User: The target is a TF-B3 domain-containing protein from Corchorus, possibly just one domain of it.

Target sequence: MARISKRLSPKDVEESLAFPLPRILSVEEGEIFQLQVRDKSDQAWTFSCSIQQHQEMGLALTVGWLEFVGAKGIKADDEVILQGEFMGSQDMKLEFLIEVKRKIKLFGKDMWGNLV

Starting minibinder, 73 residues: SLEQEMLRLAKERYEERKAEMEAEAEDEEEEEEYEAELFINLVHRLRMMQRFKKAGGGDPESVEAFLRFLERQ

Co-folded model of the target and the binder:
């Protein structure tokens, strides 16, 4: 399954979401492209993305998602999960899904609950 | 259509890579790394399809150039 996740840093929720690129991708910085995702409520969101050089992370997929962060009340230490999948047969689509989870207490245990 | 052909090729390459990674993964941490690589590869293919559309790629020569680019990945 095509799936990436991370625990959000302050920078991820204050500036932009960043994922380090695997070494096998040879890509250029700076070209902006659009990533459309659906959340668990089936709302569509469009993020402006690019490949950027980050000081500590190196080349990274950089996702402009601050509108989504504000709308959903996402905070540092939440966990984001992005998935990509192919849907359909004759009218095939490449679709992306987003989830965000937050640690909650249930019966005295720490558990991850879906925020969105 | 051209977009459907590009998606079909992208899906075939994705399924091939996924099968290779599933055969190679030895533990849960390694599986997570392969899944992240698969995700980034899909995003990269989306990026290339958008770049191609922006350049006005609807003609057969542009399709062939894009397909050769995918084969190099």
């Amino acid at each position: 399954m095509a799936r990436i996740s991370k625990r959000l840093s302050p920078k991820d929720v204050e500036e932009s979401l960043a994922f380090p690129l695997p070494r096998i991708l040879s890509v250029e910085e700076g070209e902006i492209f659009q990533l459309q995702v659906r959340d668990k409520s089936d709302q569509a969101w469009t993020f402006s993305c690019s490949i950027q050089q980050h000081q500590e992370m190196g080349l990274a997929l950089t996702v402009g998602w601050l509108e989504f962060v504000g709308a959903k009340g996402i905070k540092a230490d939440d966990e984001v999960i992005l998935q990509g999948e192919f849907m359909g047969s004759q009218d095939m689509k490449l679709e992306f899904l987003i989830e965000v989870k937050r640690k909650i207490k249930l019966f005295g245990k720490d558990m991850w609950g879906n925020l969105v | 259509s051209l977009e459907q052909e590009m998606l079909r090729l992208a899906k075939e390459r994705y399924e091939e890579r996924k099968a290779e990674m599933e055969a190679e993964a030895e533990d849960e941490e390694e599986e997570e790394e392969y899944e992240a690589e698969l995700f980034i590869n899909l995003v990269h293919r989306l990026r290339m399809m958008q770049r191609f559309k922006k350049a006005g790629g609807g003609d057969p020569e542009s399709v062939e150039a894009f397909l050769r680019f995918l084969e190099r990945q």

What site does the binder occupy?

Expert: It covers a largely hydrophobic surface formed by target strand residues, including A2, I4, F33, L35, L61, F86 and F96, and nearby loops. Binder helix 2 lies across this surface, while helix 1 meets target A2, F86, D91 and M92. All structures and outcomes here are computed by structure prediction, not measured. Each mutant is compared with the parent sequence, meaning the best binder so far.

User: K18V, F39Y, I40V and H44S together would impair recognition of the target. True?

Expert: True, predicted recognition is severely impaired. In helix 2, the shorter V40 keeps target L21 and L25 but loses I4, P22 and L61, and S44 loses target V27. Y39 keeps its contacts, though it brings a hydroxyl among hydrophobic residues. K18 only grazes the target to begin with. Reduced packing is a plausible cause, but no edit is isolated.

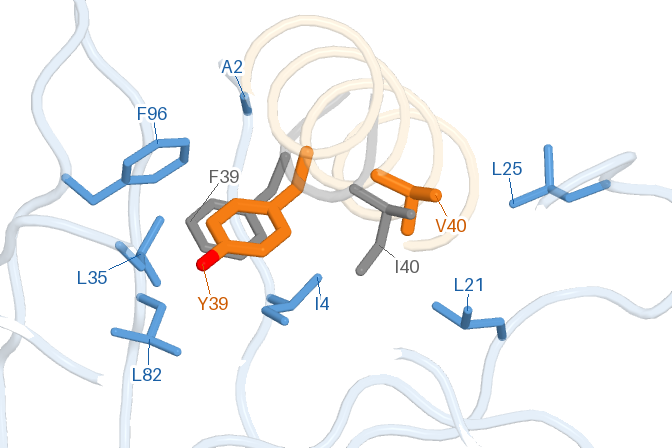
F39Y and I40V near target I4, L21, L25 and F96, with old side chains gray, new ones orange and target residues blue. Here and below, any dashes link polar atoms that lie close in one sampled model; some don't hold up in repeat predictions, and the text doesn't count them.

User: Where does the Y14R mutant land relative to the parent sequence?

Expert: Below it in predicted binding. Y14, in helix 1, hydrogen-bonds to the backbone of target A2 and rests against A2 and F86. Arginine keeps none of this, and binder Q4 also releases target D91 and M92. The aromatic ring probably helps seat helix 1.

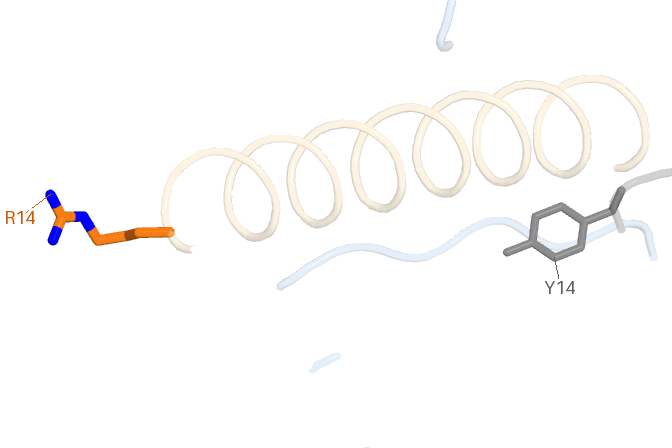
Y14R, with the old binder laid onto the new pose and no target residue close enough to draw.

User: Tag the N41F mutant as better, worse or a tie.

Expert: Better in predicted binding, so N41F joins the parent sequence. The contacts don't readily explain why. N41 in helix 2 only brushes target L25, and F41 has no lasting partner. Elsewhere, binder R47 gains target I51 while binder L46 loses target F96.

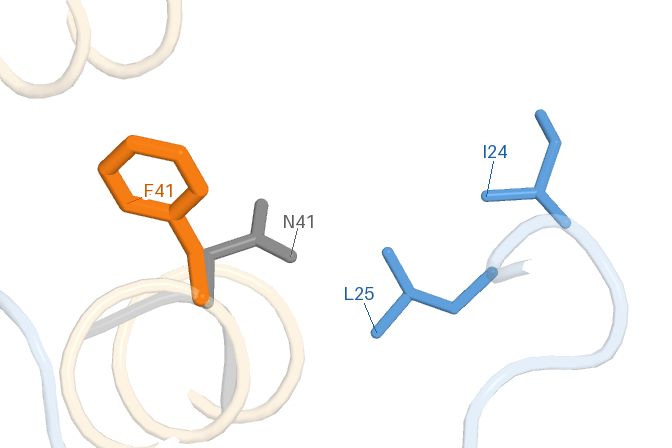
N41F beside target I24 and L25.

User: Would you keep R47H or drop it?

Expert: Either way; predicted binding hardly shifts, and the parent sequence stays. Histidine at this helix 2 position still lies against target F33, but gives up target I51 and a hydrogen bond to the backbone of target E28. Those contacts appear dispensable.

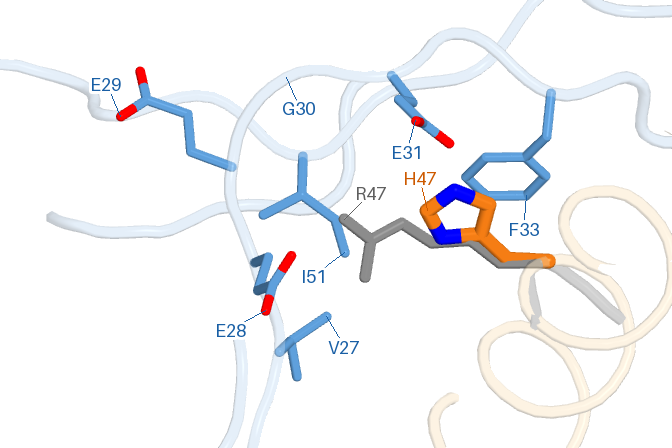
R47H near target E28, E31, F33 and I51.

User: Does combining E35Q, E37A, R47H and Q50P enhance binding?

Expert: No, it greatly reduces predicted binding. Q50 hydrogen-bonds to the backbone of target Q34, whereas P50 loses contact. The pose shifts and binder Q4 detaches, although Q35 keeps its contacts, H47 retains target F33, and A37 adds target I24 and L25. Proline lacks the amide hydrogen a helix needs, making it the likeliest, though unproven, cause.

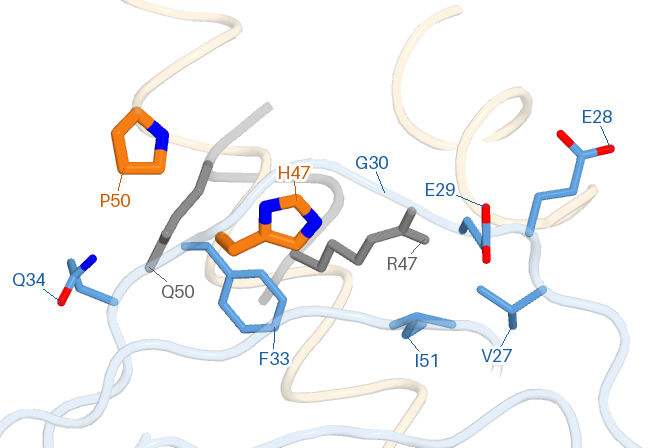
R47H and Q50P near target E28, F33, Q34 and I51.

User: The mutant with L7M, K18E, A36L and E37M would recognize the target less well. True?

Expert: True, and by a wide predicted margin. L36 reaches target P22 but loses the backbone hydrogen bond that alanine makes with target R3. M7 loses target M92, M37 loses target P22, and E18 has no steady partner. Binder Q4 and A10 also shed contacts, so the damage seems spread across helices 1 and 2.

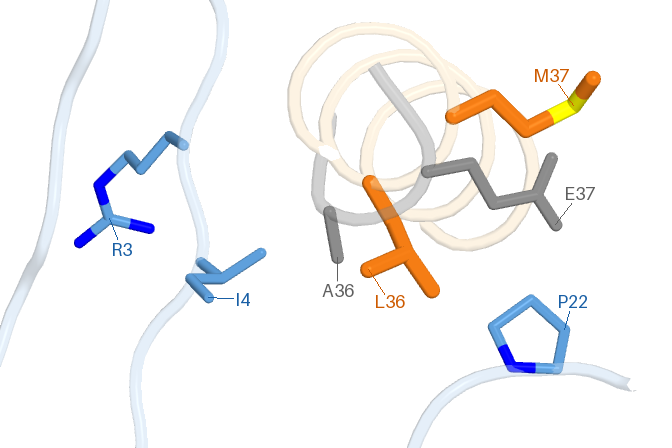
A36L and E37M with target R3, I4 and P22.

User: Where does a mutant with E35Q, R47H, R51K and F66Y land?

Expert: Above the parent sequence in the predictions, so all four edits carry forward. Q35 keeps the backbone hydrogen bond to target R3, H47 stays against target F33, K51 still only skims target E31, and Y66 in helix 3 makes no steady contact. Nothing new explains the gain. R47H alone is neutral, and no single edit can be credited.

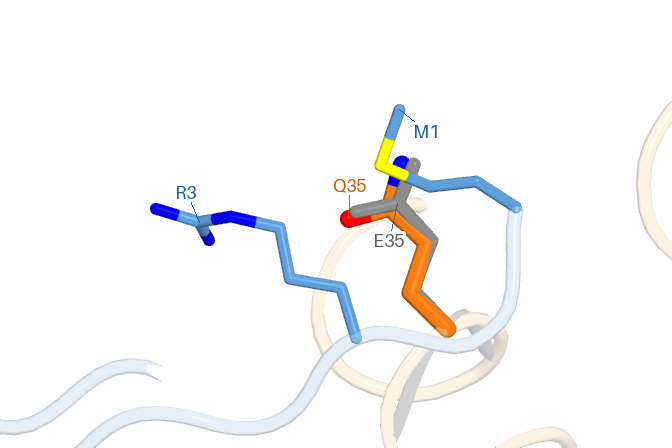
E35Q beside target M1 and R3.

User: Is H44R better, worse or a tie?

Expert: Worse, by prediction. H44 in helix 2 hardly reaches target V27, while arginine packs against it and hydrogen-bonds to the backbone of target S26. However, binder Q35, E37 and I40 lose target M1, P22 and I4, respectively. The local gain may come at the expense of the helix's overall fit.

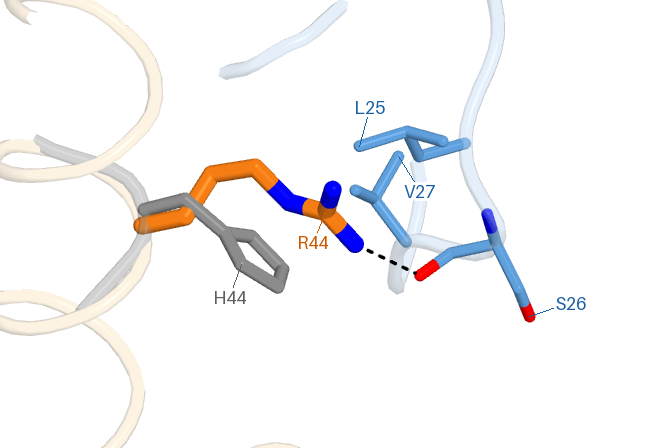
H44R with target L25, S26 and V27.

User: Would you keep a mutant carrying R8K, K18R, F39L and L42R?

Expert: Drop it; predicted binding suffers badly. L39 keeps the same partners, K8 meets target M92, and R18 remains marginal. R42 gains a salt bridge to target E85 and a hydrogen bond to the backbone of target G84, but puts a charge beside target F86, L94 and F96. Burying that charge may cost more than the bonds repay. Binder Q4 and L7 also lose contacts.

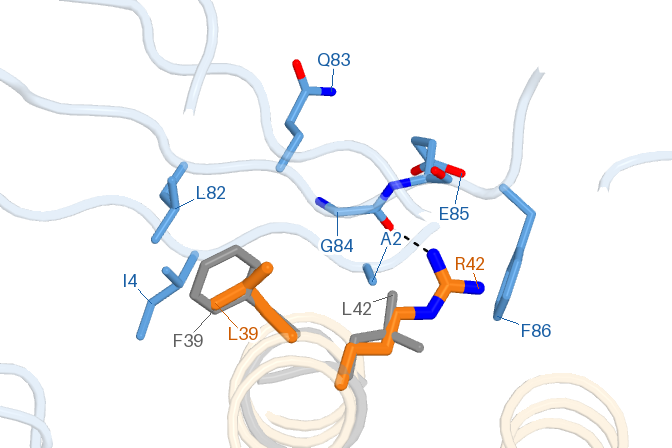
F39L and L42R among target A2, I4, G84, E85 and F86.

User: Does L46S enhance binding to the target?

Expert: No, it reduces modelled binding. L46 in helix 2 spans target L35 and F96, while serine reaches only F96. A small polar side chain probably leaves this greasy patch poorly covered.

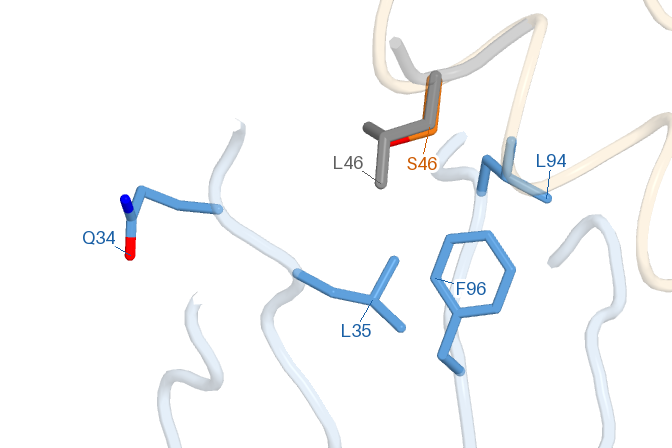
L46S near target Q34, L35, L94 and F96.

User: A36E would impair recognition. True?

Expert: Not true; predicted recognition stays about steady, and the edit isn't carried forward. Glutamate preserves both the backbone hydrogen bond to target R3 and the contact with target I4, although binder E37 and I40 lose some packing. A bond between backbones can survive a side-chain change, which may explain the tolerance.

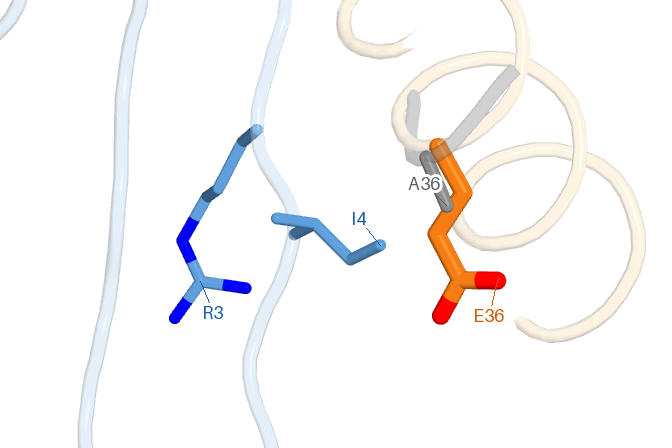
A36E beside target R3 and I4.

User: Where do A10K, K11L, Y14L and V43L together land relative to the parent sequence?

Expert: Far below it in computed binding. The three helix 1 positions lose their hold on target A2, F86 and M92, and binder Q4 comes away too. L43 keeps valine's partners and adds target L35, so the helix 1 edits look more likely to be responsible.

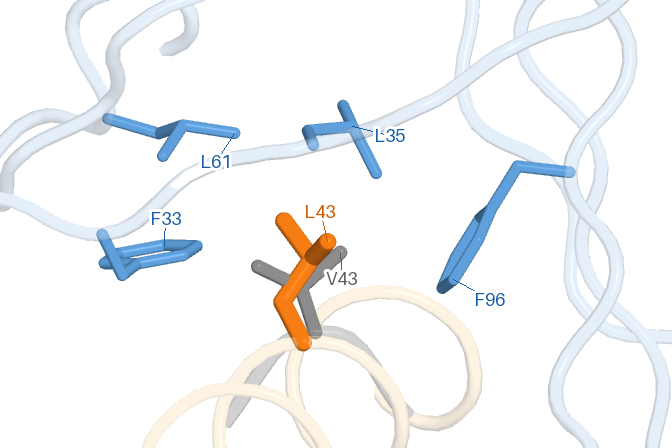
V43L among target F33, L35, L61 and F96.

User: How would you tag E64R: better, worse or tie?

Expert: Worse, according to the prediction. Neither residue at this helix 3 position makes steady contact with the target. The edit reverses a charge, but the contacts leave the result unexplained.

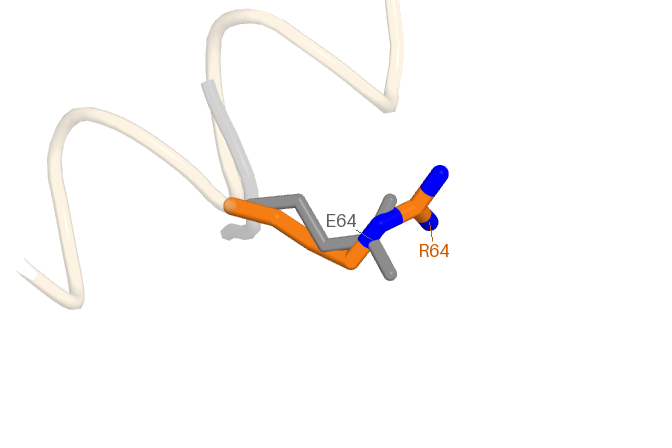
E64R, with no target residue near enough to draw.

User: Keep or drop the mutant with Q4R, Y14N, A36E and L42Y?

Expert: Drop it; expected binding falls sharply. R4 and N14 lose the hydrogen bonds to the backbones of target M92 and A2, and binder L7, A10 and K11 lose packing as well. E36 and Y42 retain their partners. Since A36E alone is neutral, disengagement of helix 1 is a likelier explanation, though Y42's bulk could contribute.

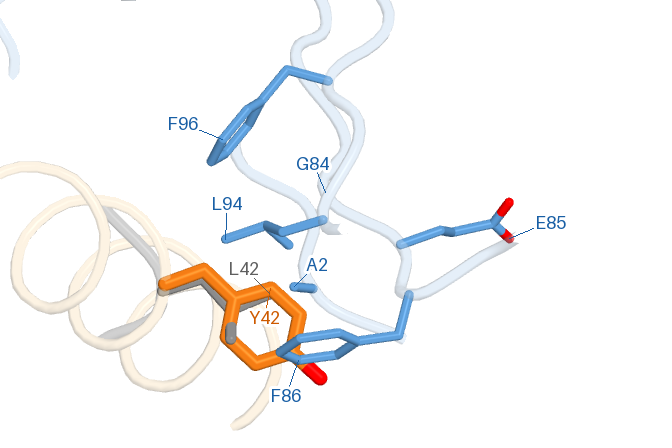
L42Y with target A2, G84, F86, L94 and F96.

User: Does L42A improve binding?

Expert: No, predicted binding weakens. From helix 2, leucine touches target A2, G84, F86, L94 and F96, whereas alanine reaches only F96. This lone edit suggests that filling the hydrophobic space matters.

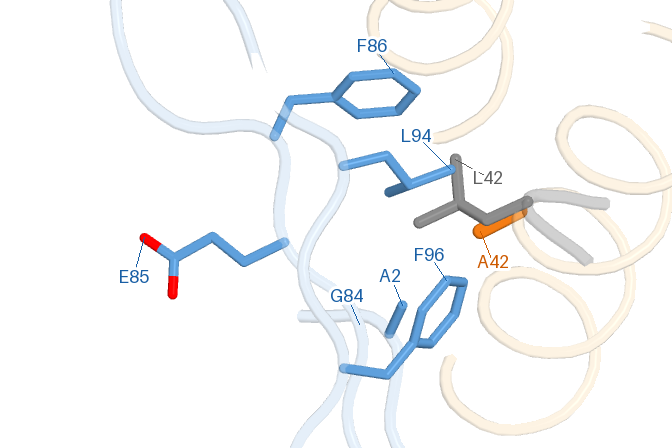
L42A amid target A2, G84, F86, L94 and F96.

User: E32S would impair recognition of the target. True?

Expert: Not true; modelled recognition is essentially unchanged, and the parent sequence stands. Both residues merely graze target R3 from helix 2, so the negative charge seems to add little.

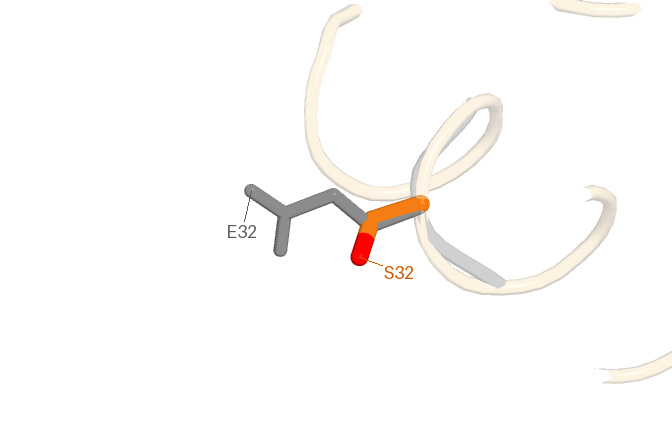
E32S, with no target residue within drawing distance.

User: Where does L38I land against the parent sequence?

Expert: Below it, as modelled. Both side chains touch target A2, but with isoleucine in helix 2, binder Y14 loses its hydrogen bond and packing with that residue. Branching closer to the backbone may disturb how the two helices fit around it.

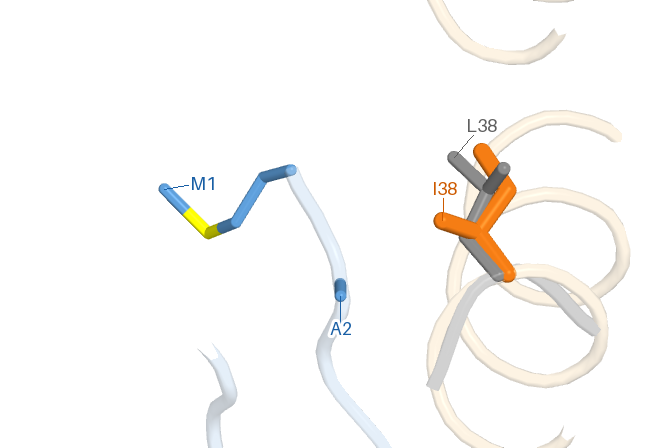
L38I beside target M1 and A2.

User: How does R8H fare: better, worse or tie?

Expert: A predicted tie, so R8 stays. Histidine in helix 1 settles against target M92, which arginine only brushes, with no evident benefit.

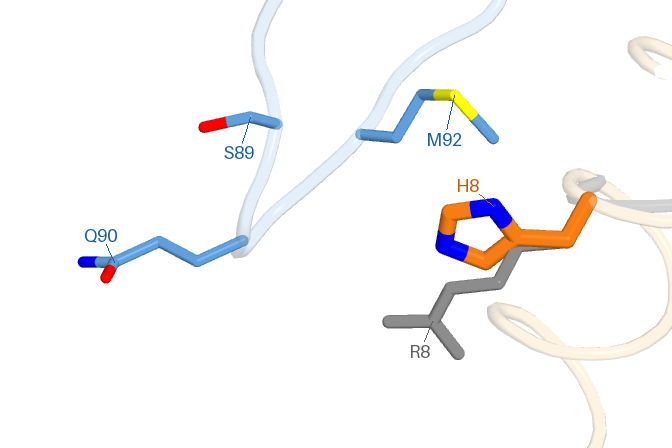
R8H near target S89, Q90 and M92.

User: Would you keep I40F or drop it?

Expert: Either way; predicted binding is about the same, so I40 stays. Phenylalanine in helix 2 preserves contact with target I4, L21, P22 and L61 and adds F19. The patch appears to accommodate a larger hydrophobic group without rewarding it.

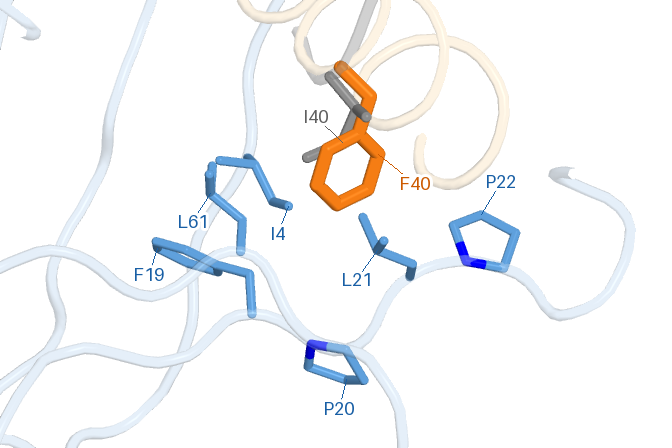
I40F among target I4, F19, L21, P22 and L61.

User: Which design is best overall?

Expert: The one carrying E35Q, N41F, R47H, R51K and F66Y. It is predicted to bind better than the start, with a confidently modelled interface.

Final sequence: SLEQEMLRLAKERYEERKAEMEAEAEDEEEEEEYQAELFIFLVHRLHMMQKFKKAGGGDPESVEAYLRFLERQ

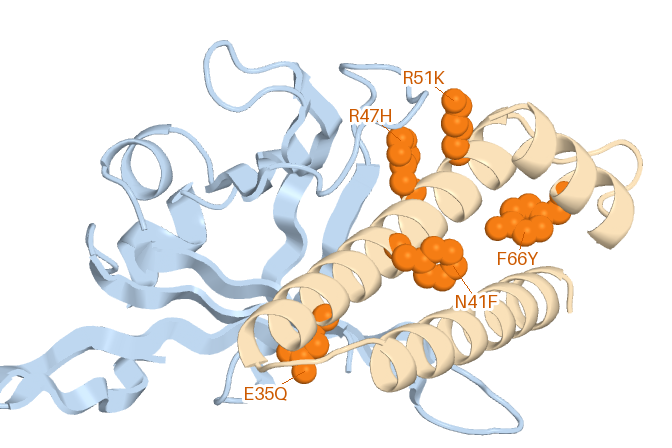
The final complex, with the target pale blue, the binder pale orange and side chains that differ from the start as orange spheres.

User: What does this target want from a binder?

Expert: The predictions favor a hydrophobic face on binder helix 2, formed by F39, I40, L42, V43 and L46. Leucine beats the small replacements at 42 and 46, while 40 accepts isoleucine or phenylalanine. Backbone hydrogen bonds from binder 35 and 36 to target R3, and a bond from Q50 to the backbone of target Q34, flank that face.

They also favor keeping helix 1 seated, with tyrosine at 14, leucine at nearby 38, and binder Q4, L7, A10 and K11 along target F86 and M92. They argue against stripping those contacts or shrinking the central leucines. Proline at 50 and charge at 42 look risky, though both appear only alongside other edits. Extra contacts alone, as with arginine at 44, do not ensure better predicted binding.